Substitutions in a nanobody against a Streptomyces RapZ domain

A phenylalanine sits on one helix of the RapZ C-terminal domain-containing protein from Streptomyces, with a methionine and charged residues nearby. This protein, possibly represented here by a single domain, was the target for a nanobody. All structures and binding changes below were predicted by a computational model, and none was observed experimentally.

Target sequence: MTTITITSFGTGHADAPQSANPVVVDTQPLRNPPEDPAVRARMTQMTGLDRDVAFYVMTTPGAERLVEDALLAVYDRLITQPDTDIDVHVSCTGGRHRSVAVSEELASRLRALDAVTADVQVVHRHIDRPILPSTREGNA

Starting nanobody: EVQLVESGGGLVQAGGSLRLSCVASGIIIRLYAMAWYRQPPGNERDWVATIWRDSTKYADSVKGRFTVSRDNAKNTLYLQMNSLEPEDTATYYCWDNRDEIWGQGTLVTVSS

Structure prediction before any mutation:
């Protein structure tokens, strides 16, 4: 049985996940916390596991397409390389918001597909790291 | 081909209720974020409500009065509008966040 390991991480940290041939998902284009300072302050202290953060991320224009493209890439690997485990690397700058939310959504959609018999595992590599300084809405 | 067809609009007295429907084809609405927007006469289109998975969010002007929901078996998005005010008069549009498309709209007129 194929194992699909989805690893979220922050490109602002030095210890990115390593794999020979990962499916790469860059969530940097998705929006960071809102411009309202009070809302941003609250969401910055949360992670992409929080329903409000996930809602904000997944209702961003382009988020659905990004997740669907990742799904298709994983599904293609399952068909063309059925005996090879799959590593999916999902990134944003901080590794706490966008990449976490997208990783959880991707896993949820993979587990819901009846045709997918793979074991889906999710690892949030940087979710417990300190929040990186934000200068241009690039942290998550 | 994704299509969104809104219905249920009409003329209603202030304080009344209406339920709008948006029947979708070409997309399974359970999987994606769906929203309602409205365009008052002579104004820009305003966000009303969004549903994603089982979570909902509302514009402040409609909180407590409007409820967005969906019937996955009928692939239909709903907007239950209660305690209607003249300021709710608008053309209401269904929005598919995946494809970034609108329906044709359904007119709601709330009279004093």
């Amino acid at each position: 049985m194929t194992t699909i390991t989805i690893t979220s991480f922050g490109t602002g940290h030095a210890d990115a996940p390593q794999s020979a041939n990962p499916v790469v998902v860059d969530t940097q284009p998705l929006r960071n916390p809102p411009e309202d300072p009070a809302v941003r302050a609250r969401m910055t202290q949360m992670t992409g596991l929080d329903r409000d953060v996930a809602f904000y991320v997944m209702t961003t224009p382009g988020a659905e397409r990004l997740v669907e493209d990742a799904l298709l890439a994983v599904y293609d690997r399952l068909i063309t390389q059925p005996d090879t485990d799959i590593d999916v690397h999902v990134s944003c700058t901080g590794g706490r918001h966008r990449s976490v939310a997208v990783s959880e959504e991707l896993a949820s959609r993979l587990r819901a597909l009846d045709a997918v018999t793979a074991d889906v595992q999710v690892v949030h590599r940087h979710i417990d790291r300190p929040i990186l300084p934000s200068t241009r809405e690039g942290n998550a | 081909e994704v299509q969104l067809v809104e219905s249920g609009g009409g003329l209603v007295q202030a304080g009344g209720s209406l339920r709008l429907s948006c029947v979708a084809s070409g997309i399974i609405i359970r999987l994606y974020a769906m929203a309602w927007y409205r365009q008052p006469p002579g104004n820009e289109r305003d966000w009303v409500a969004t549903i994603w998975r089982d979570s909902t969010k509302y514009a402040d002007s409609v909180k407590g009065r409007f409820t967005v929901s969906r019937d996955n078996a009928k692939n239909t998005l709903y907007l239950q509008m209660n305690s209607l005010e003249p300021e709710d008069t608008a053309t209401y549009y269904c929005w598919d966040n995946r494809d970034e498309i609108w329906g044709q709209g359904t007119l709601v007129t709330v009279s004093s």

Residues are numbered sequentially along each chain, without an antibody numbering scheme. Each round made substitutions in the parent, the best nanobody so far, and was judged against it. The starting nanobody could not be placed reliably on the target.

Round 1 combined p.Ser55Glu in CDR2 with p.Asp99Ser in CDR3, and predicted binding was essentially unchanged. One acidic side chain was added and another removed, but the binding position remained uncertain, so no contacts could be assigned.

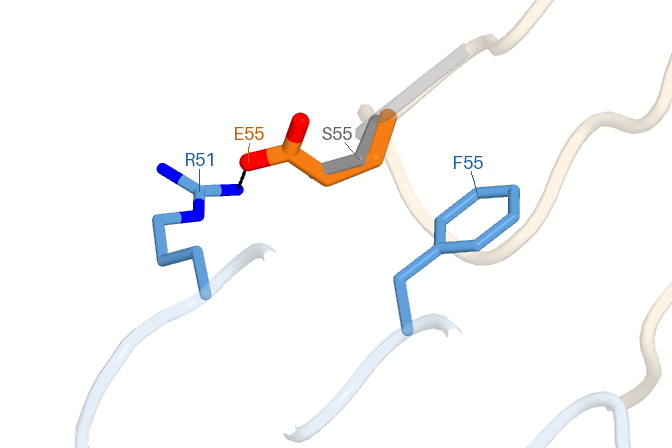
Binder p.Ser55Glu with target Arg51 and Phe55, showing the old side chain in gray, the new one in orange and target residues in blue. These views use one predicted model apiece and draw its polar contacts as dashes; the text goes by what most predictions agree on, which may be fewer bonds.

In round 2, p.Ser55Arg reduced predicted binding. A long, positively charged side chain replaced a small polar one, although without a dependable pose the cause could not be traced.

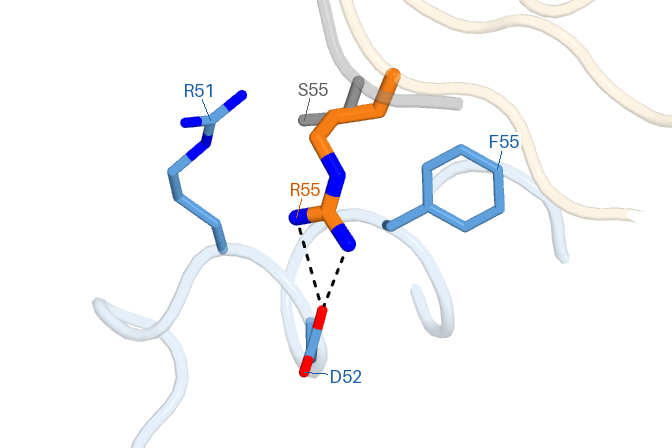
Binder p.Ser55Arg with target Arg51, Asp52 and Phe55.

Round 3 paired p.Trp52Tyr with p.Arg53Phe, and computed binding went down. CDR2 gave up both its large indole ring and a positive charge. The placement stayed uncertain, and neither substitution could be singled out.

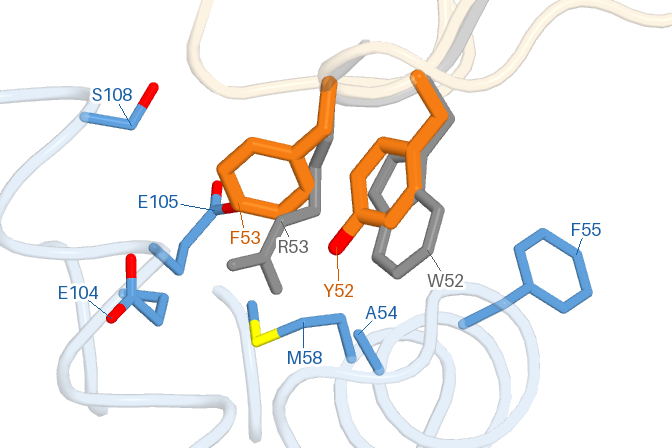
Binder p.Trp52Tyr and p.Arg53Phe with target Phe55, Met58, Glu105 and Ser108, the old binder laid onto the new pose.

With p.Ala33Thr in CDR1 and p.Glu100Gln in CDR3, round 4 lowered predicted binding. The first added a branched polar group and the second removed a charge, but no trustworthy structure emerged to explain the result.

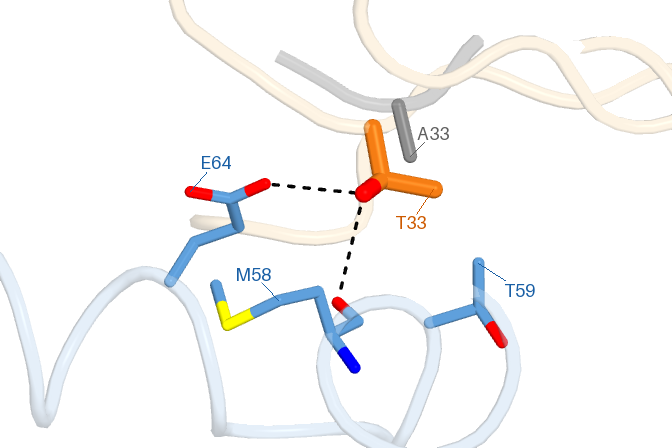
Binder p.Ala33Thr with target Met58, Thr59 and Glu64.

Round 5 tested p.Lys57Tyr, and computed binding went down. An aromatic ring replaced a flexible, positive side chain in CDR2, with the interface still unresolved.

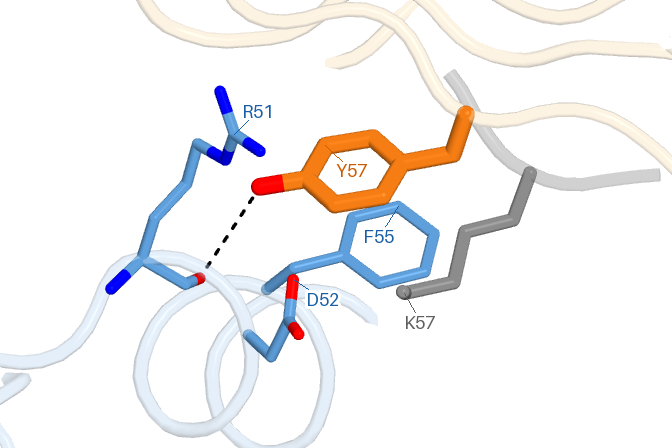
Binder p.Lys57Tyr with target Arg51, Asp52 and Phe55.

In round 6, p.Leu31Ile together with p.Trp52Tyr reduced predicted binding. This was another loss involving the binder's Trp52, though the accompanying substitution and the uncertain pose left the cause open. The starting nanobody remained the parent.

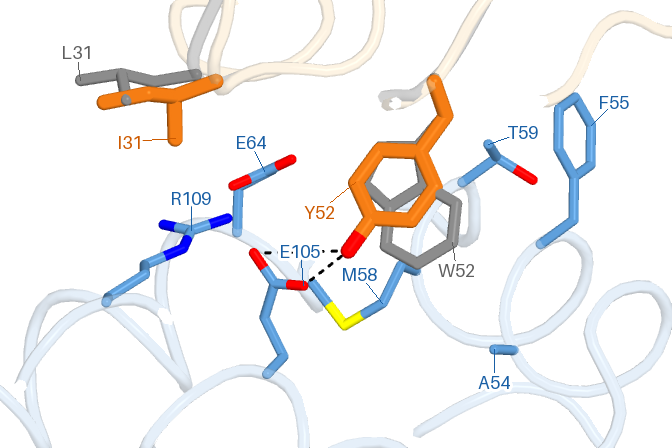
Binder p.Leu31Ile and p.Trp52Tyr with target Phe55, Met58, Glu64 and Arg109.

Round 7 combined p.Leu31Tyr with p.Tyr32Ile, and predicted binding improved. The nanobody now took up a well-defined position, with its Tyr31 against target Arg109 and its Ile32 against target Glu64. An aromatic ring can lie along an arginine side chain, and isoleucine can cover the hydrocarbon stem of a glutamate. Either or both may have helped, and the two CDR1 substitutions went forward together in the new parent.

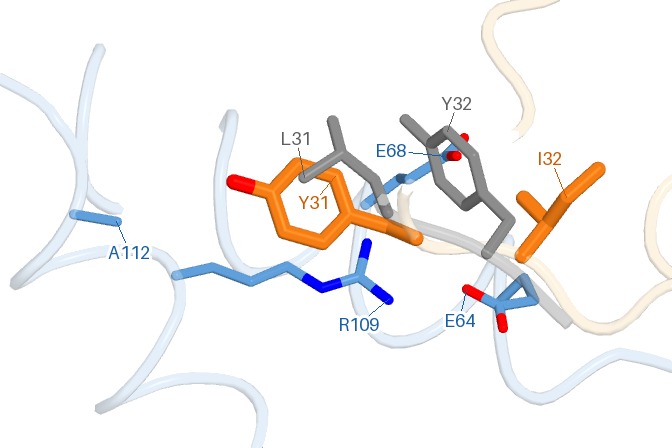
Binder p.Leu31Tyr and p.Tyr32Ile with target Glu64, Glu68, Arg109 and Ala112.

Round 8 tried p.Asp99Ser alone and left predicted binding about unchanged. The binder's Asp99 had formed a salt bridge with target Arg65, whereas serine made no lasting contact. The hydrogen bond from binder Asn97 to the backbone of target Thr59 also disappeared. Neither link appeared essential, perhaps because water competes well for such polar groups. The parent was kept.

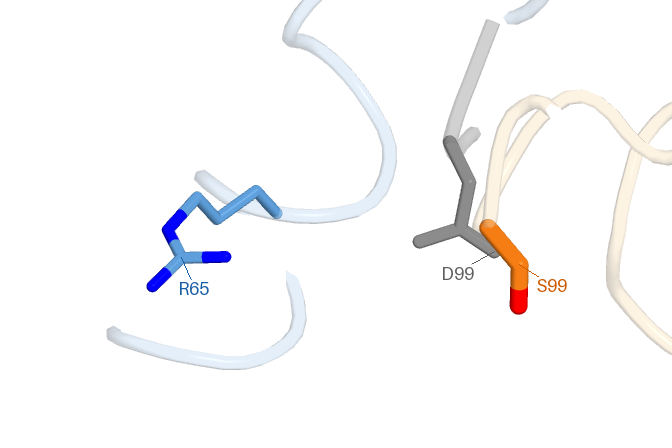
Binder p.Asp99Ser with target Arg65.

In round 9, p.Thr50Val sent computed binding down. The binder's Thr50 had rested against target Phe55, but with valine the nanobody lost its reliable placement. The two side chains are nearly the same shape, so the threonine hydroxyl may have mattered, although the contacts did not show how.

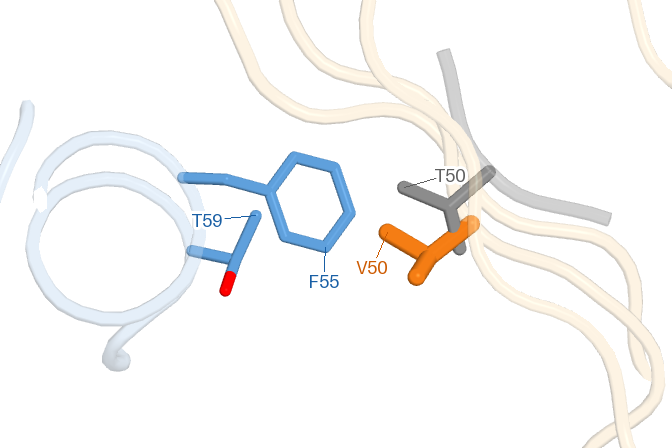
Binder p.Thr50Val with target Phe55 and Thr59.

Round 10 introduced p.Glu100Tyr, with predicted binding effectively unchanged. The binder's glutamate had only grazed Pro61 in a target loop, while tyrosine made a hydrogen bond to the backbone of neighboring Gly62. The new bond may have merely replaced one to water, and the substitution was not retained.

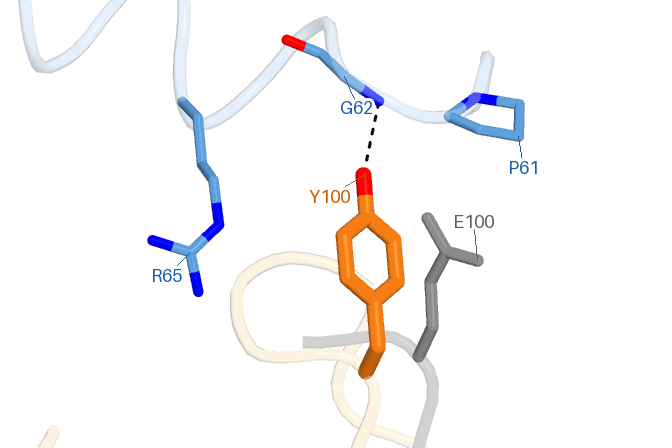
Binder p.Glu100Tyr with target Pro61, Gly62 and Arg65.

Round 11 made p.Ser55Ile, and predicted binding improved greatly. The binder's serine had hydrogen-bonded to target Arg51 and touched target Phe55. Isoleucine gave up the bond and packed against both, while the backbone of binder Arg98 gained a hydrogen bond to target Arg65. The phenyl ring and the arginine's hydrocarbon stem probably favored a nonpolar partner, consistent with glutamate and arginine having brought no gain here earlier. This variant became the parent.

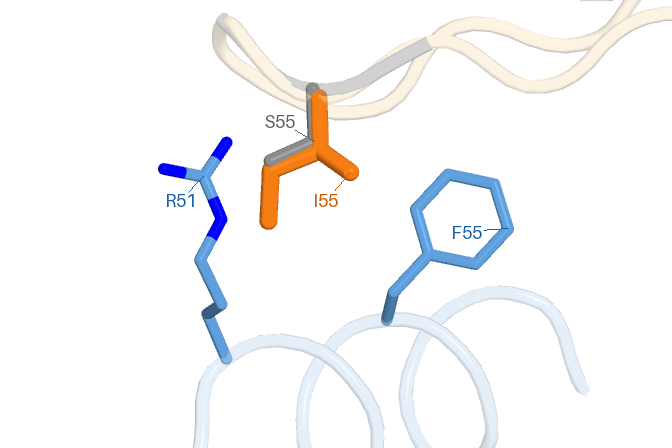
Binder p.Ser55Ile with target Arg51 and Phe55.

In round 12, p.Trp52Tyr on its own reduced predicted binding sharply. The binder's tryptophan had lain against target Ala54, Phe55 and Met58. Tyrosine kept the latter two and reached target Glu105 with a hydrogen bond, but lost Ala54. Elsewhere, the backbone of binder Ala33 bonded to target Glu64, and the salt bridge from binder Asp99 broke. The broader indole probably covered this nonpolar patch better, in keeping with the losses in rounds 3 and 6.

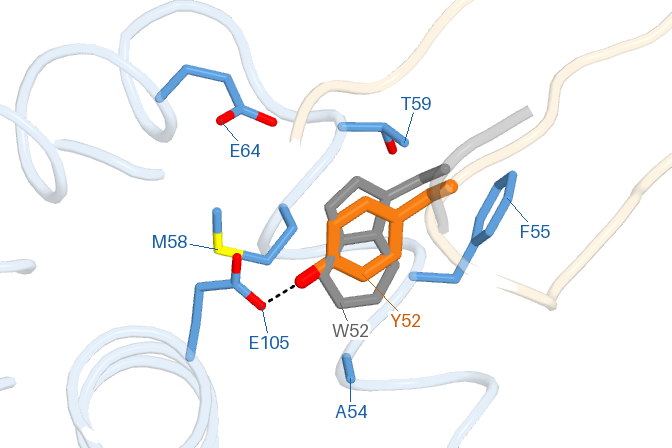
Binder p.Trp52Tyr with target Ala54, Phe55, Met58 and Glu105.

Round 13 tested p.Ile55Gly, and computed binding went far down. Where the binder's isoleucine had packed against target Arg51 and Phe55, glycine scarcely reached them. This supported the value of nonpolar bulk here, though glycine may also have loosened CDR2.

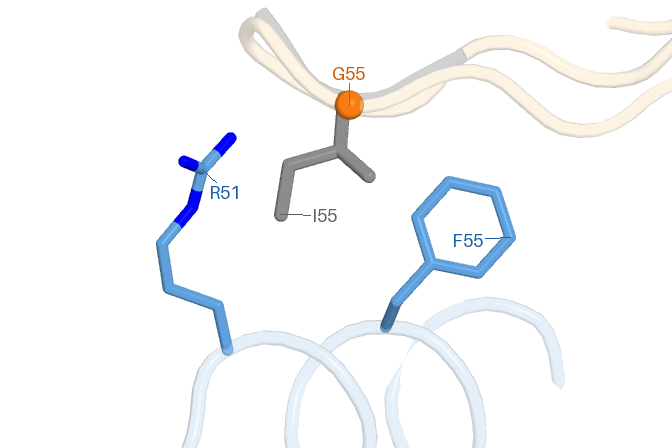
Binder p.Ile55Gly with target Arg51 and Phe55.

In round 14, p.Ile51Gln improved predicted binding. The binder's isoleucine had made no persistent target contact, and glutamine only brushed target Phe55. So little contact did not explain the gain, which might have come from a shift in how CDR2 was supported. The substitution was carried into the next parent.

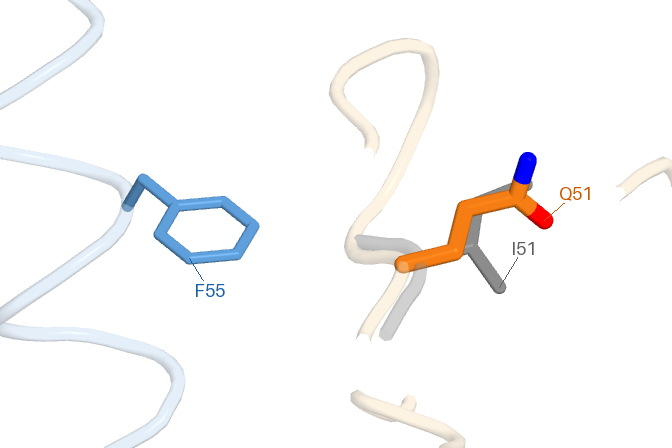
Binder p.Ile51Gln with target Phe55.

Round 15 introduced p.Asn97Trp, and predicted binding was greatly reduced. The binder's asparagine had hydrogen-bonded to the backbone of target Thr59, while tryptophan lay across target Thr59, Thr60 and Pro61. Binder Thr50 gained contact with Thr59 as binder Ala33 lost it, and the backbones of binder Tyr31 and Ala33 bonded to target Arg109 and Glu64, respectively. Because the asparagine's bond had vanished harmlessly in round 8, the likelier problem was a bulky ring forcing the interface to rearrange.

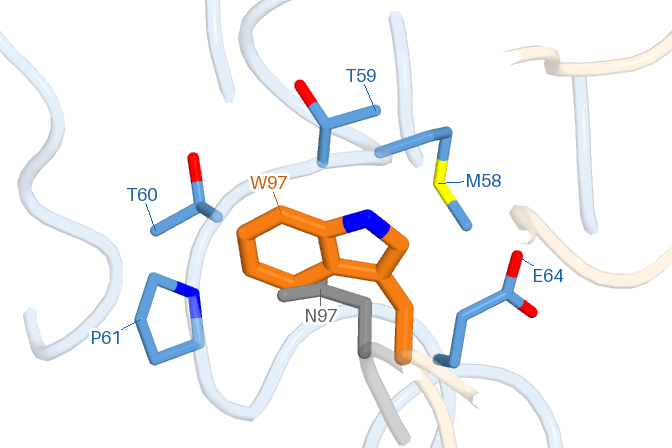
Binder p.Asn97Trp with target Thr59, Thr60 and Pro61.

Round 16 paired p.Ile55Val with p.Lys57Arg, and computed binding went down. The binder's valine still met target Arg51 and Phe55, with a smaller side chain. Its arginine kept the lysine's contact with Phe55 but exchanged a salt bridge to target Asp52 for a hydrogen bond to target Tyr56. Thinner packing, the lost charge pair or both could have been responsible.

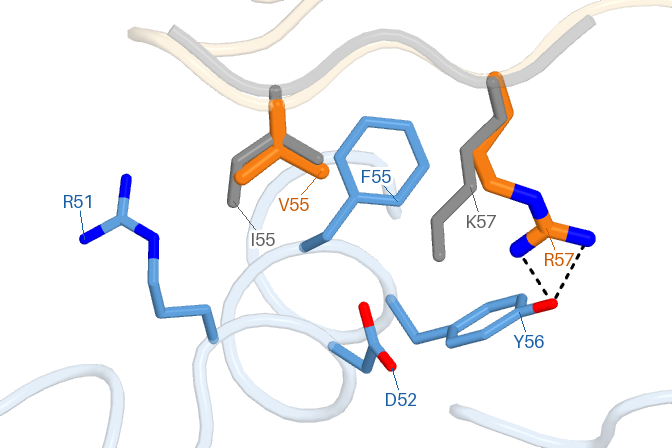
Binder p.Ile55Val and p.Lys57Arg with target Arg51, Asp52, Phe55 and Tyr56.

In round 17, p.Ile32Phe reduced predicted binding. Both binder side chains lay against target Glu64. With phenylalanine, binder Thr50 gained contact with target Thr59, but target Arg65 lost its packing with binder Arg98 and its salt bridge to binder Asp99. The ring may have displaced CDR3, which would also fit the gain when tyrosine left this position in round 7.

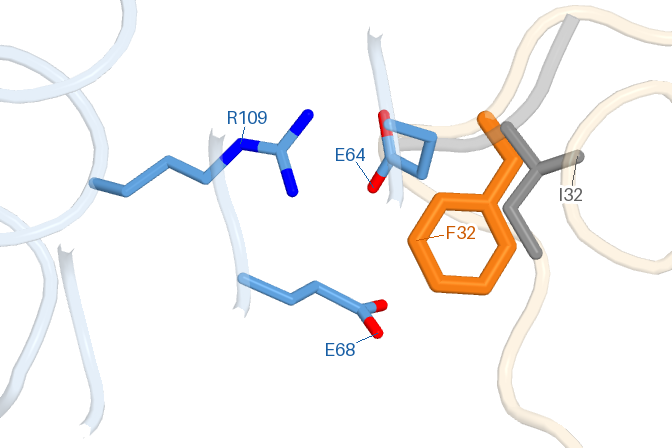
Binder p.Ile32Phe with target Glu64, Glu68 and Arg109.

The best design overall came from round 14 and carried p.Leu31Tyr, p.Tyr32Ile, p.Ile51Gln and p.Ser55Ile. Its predicted binding was greatly improved over the start, and its interface was modelled with confidence.

Final nanobody: EVQLVESGGGLVQAGGSLRLSCVASGIIIRYIAMAWYRQPPGNERDWVATQWRDITKYADSVKGRFTVSRDNAKNTLYLQMNSLEPEDTATYYCWDNRDEIWGQGTLVTVSS

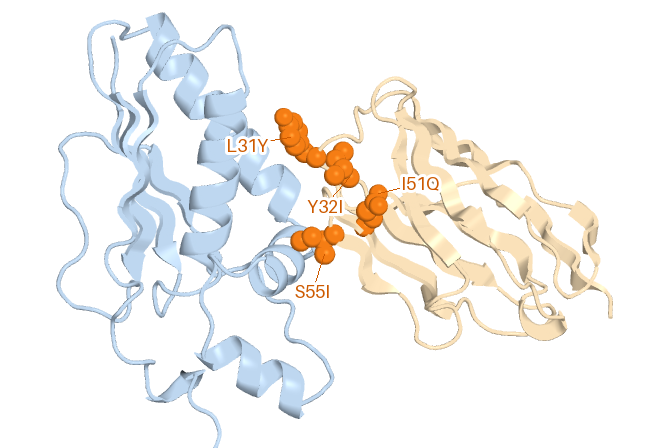
The whole final complex, with the target in pale blue, the binder in pale orange and the side chains that differ from the start as orange spheres.

The predictions favored a binder that covered the helical patch around target Phe55 with CDR2. They preferred a broad tryptophan at binder position 52 over target Ala54, Phe55 and Met58, and a nonpolar isoleucine at binder position 55 against target Arg51 and Phe55. Threonine was preferred at binder position 50, as was glutamine at 51 for less clear reasons. In CDR1, the favored pairing set Tyr31 against target Arg109 and the nonaromatic Ile32 against target Glu64, while the small Ala33 met target Thr59.

Complementary charges surrounded this core. Binder Arg53, Asp54, Lys57 and Arg98 paired with target Glu105, Arg51, Asp52 and Glu68, respectively, although their individual contributions were not established and the two binder arginines also lay near target arginines. Binder positions 99 and 100 tolerated the changes tried. The predictions argued against shrinking binder positions 52 or 55, removing the hydroxyl at 50, and placing aromatic rings at 32, 57 or 97. Throughout, they favored side chains that fitted the surface over those that simply added contacts.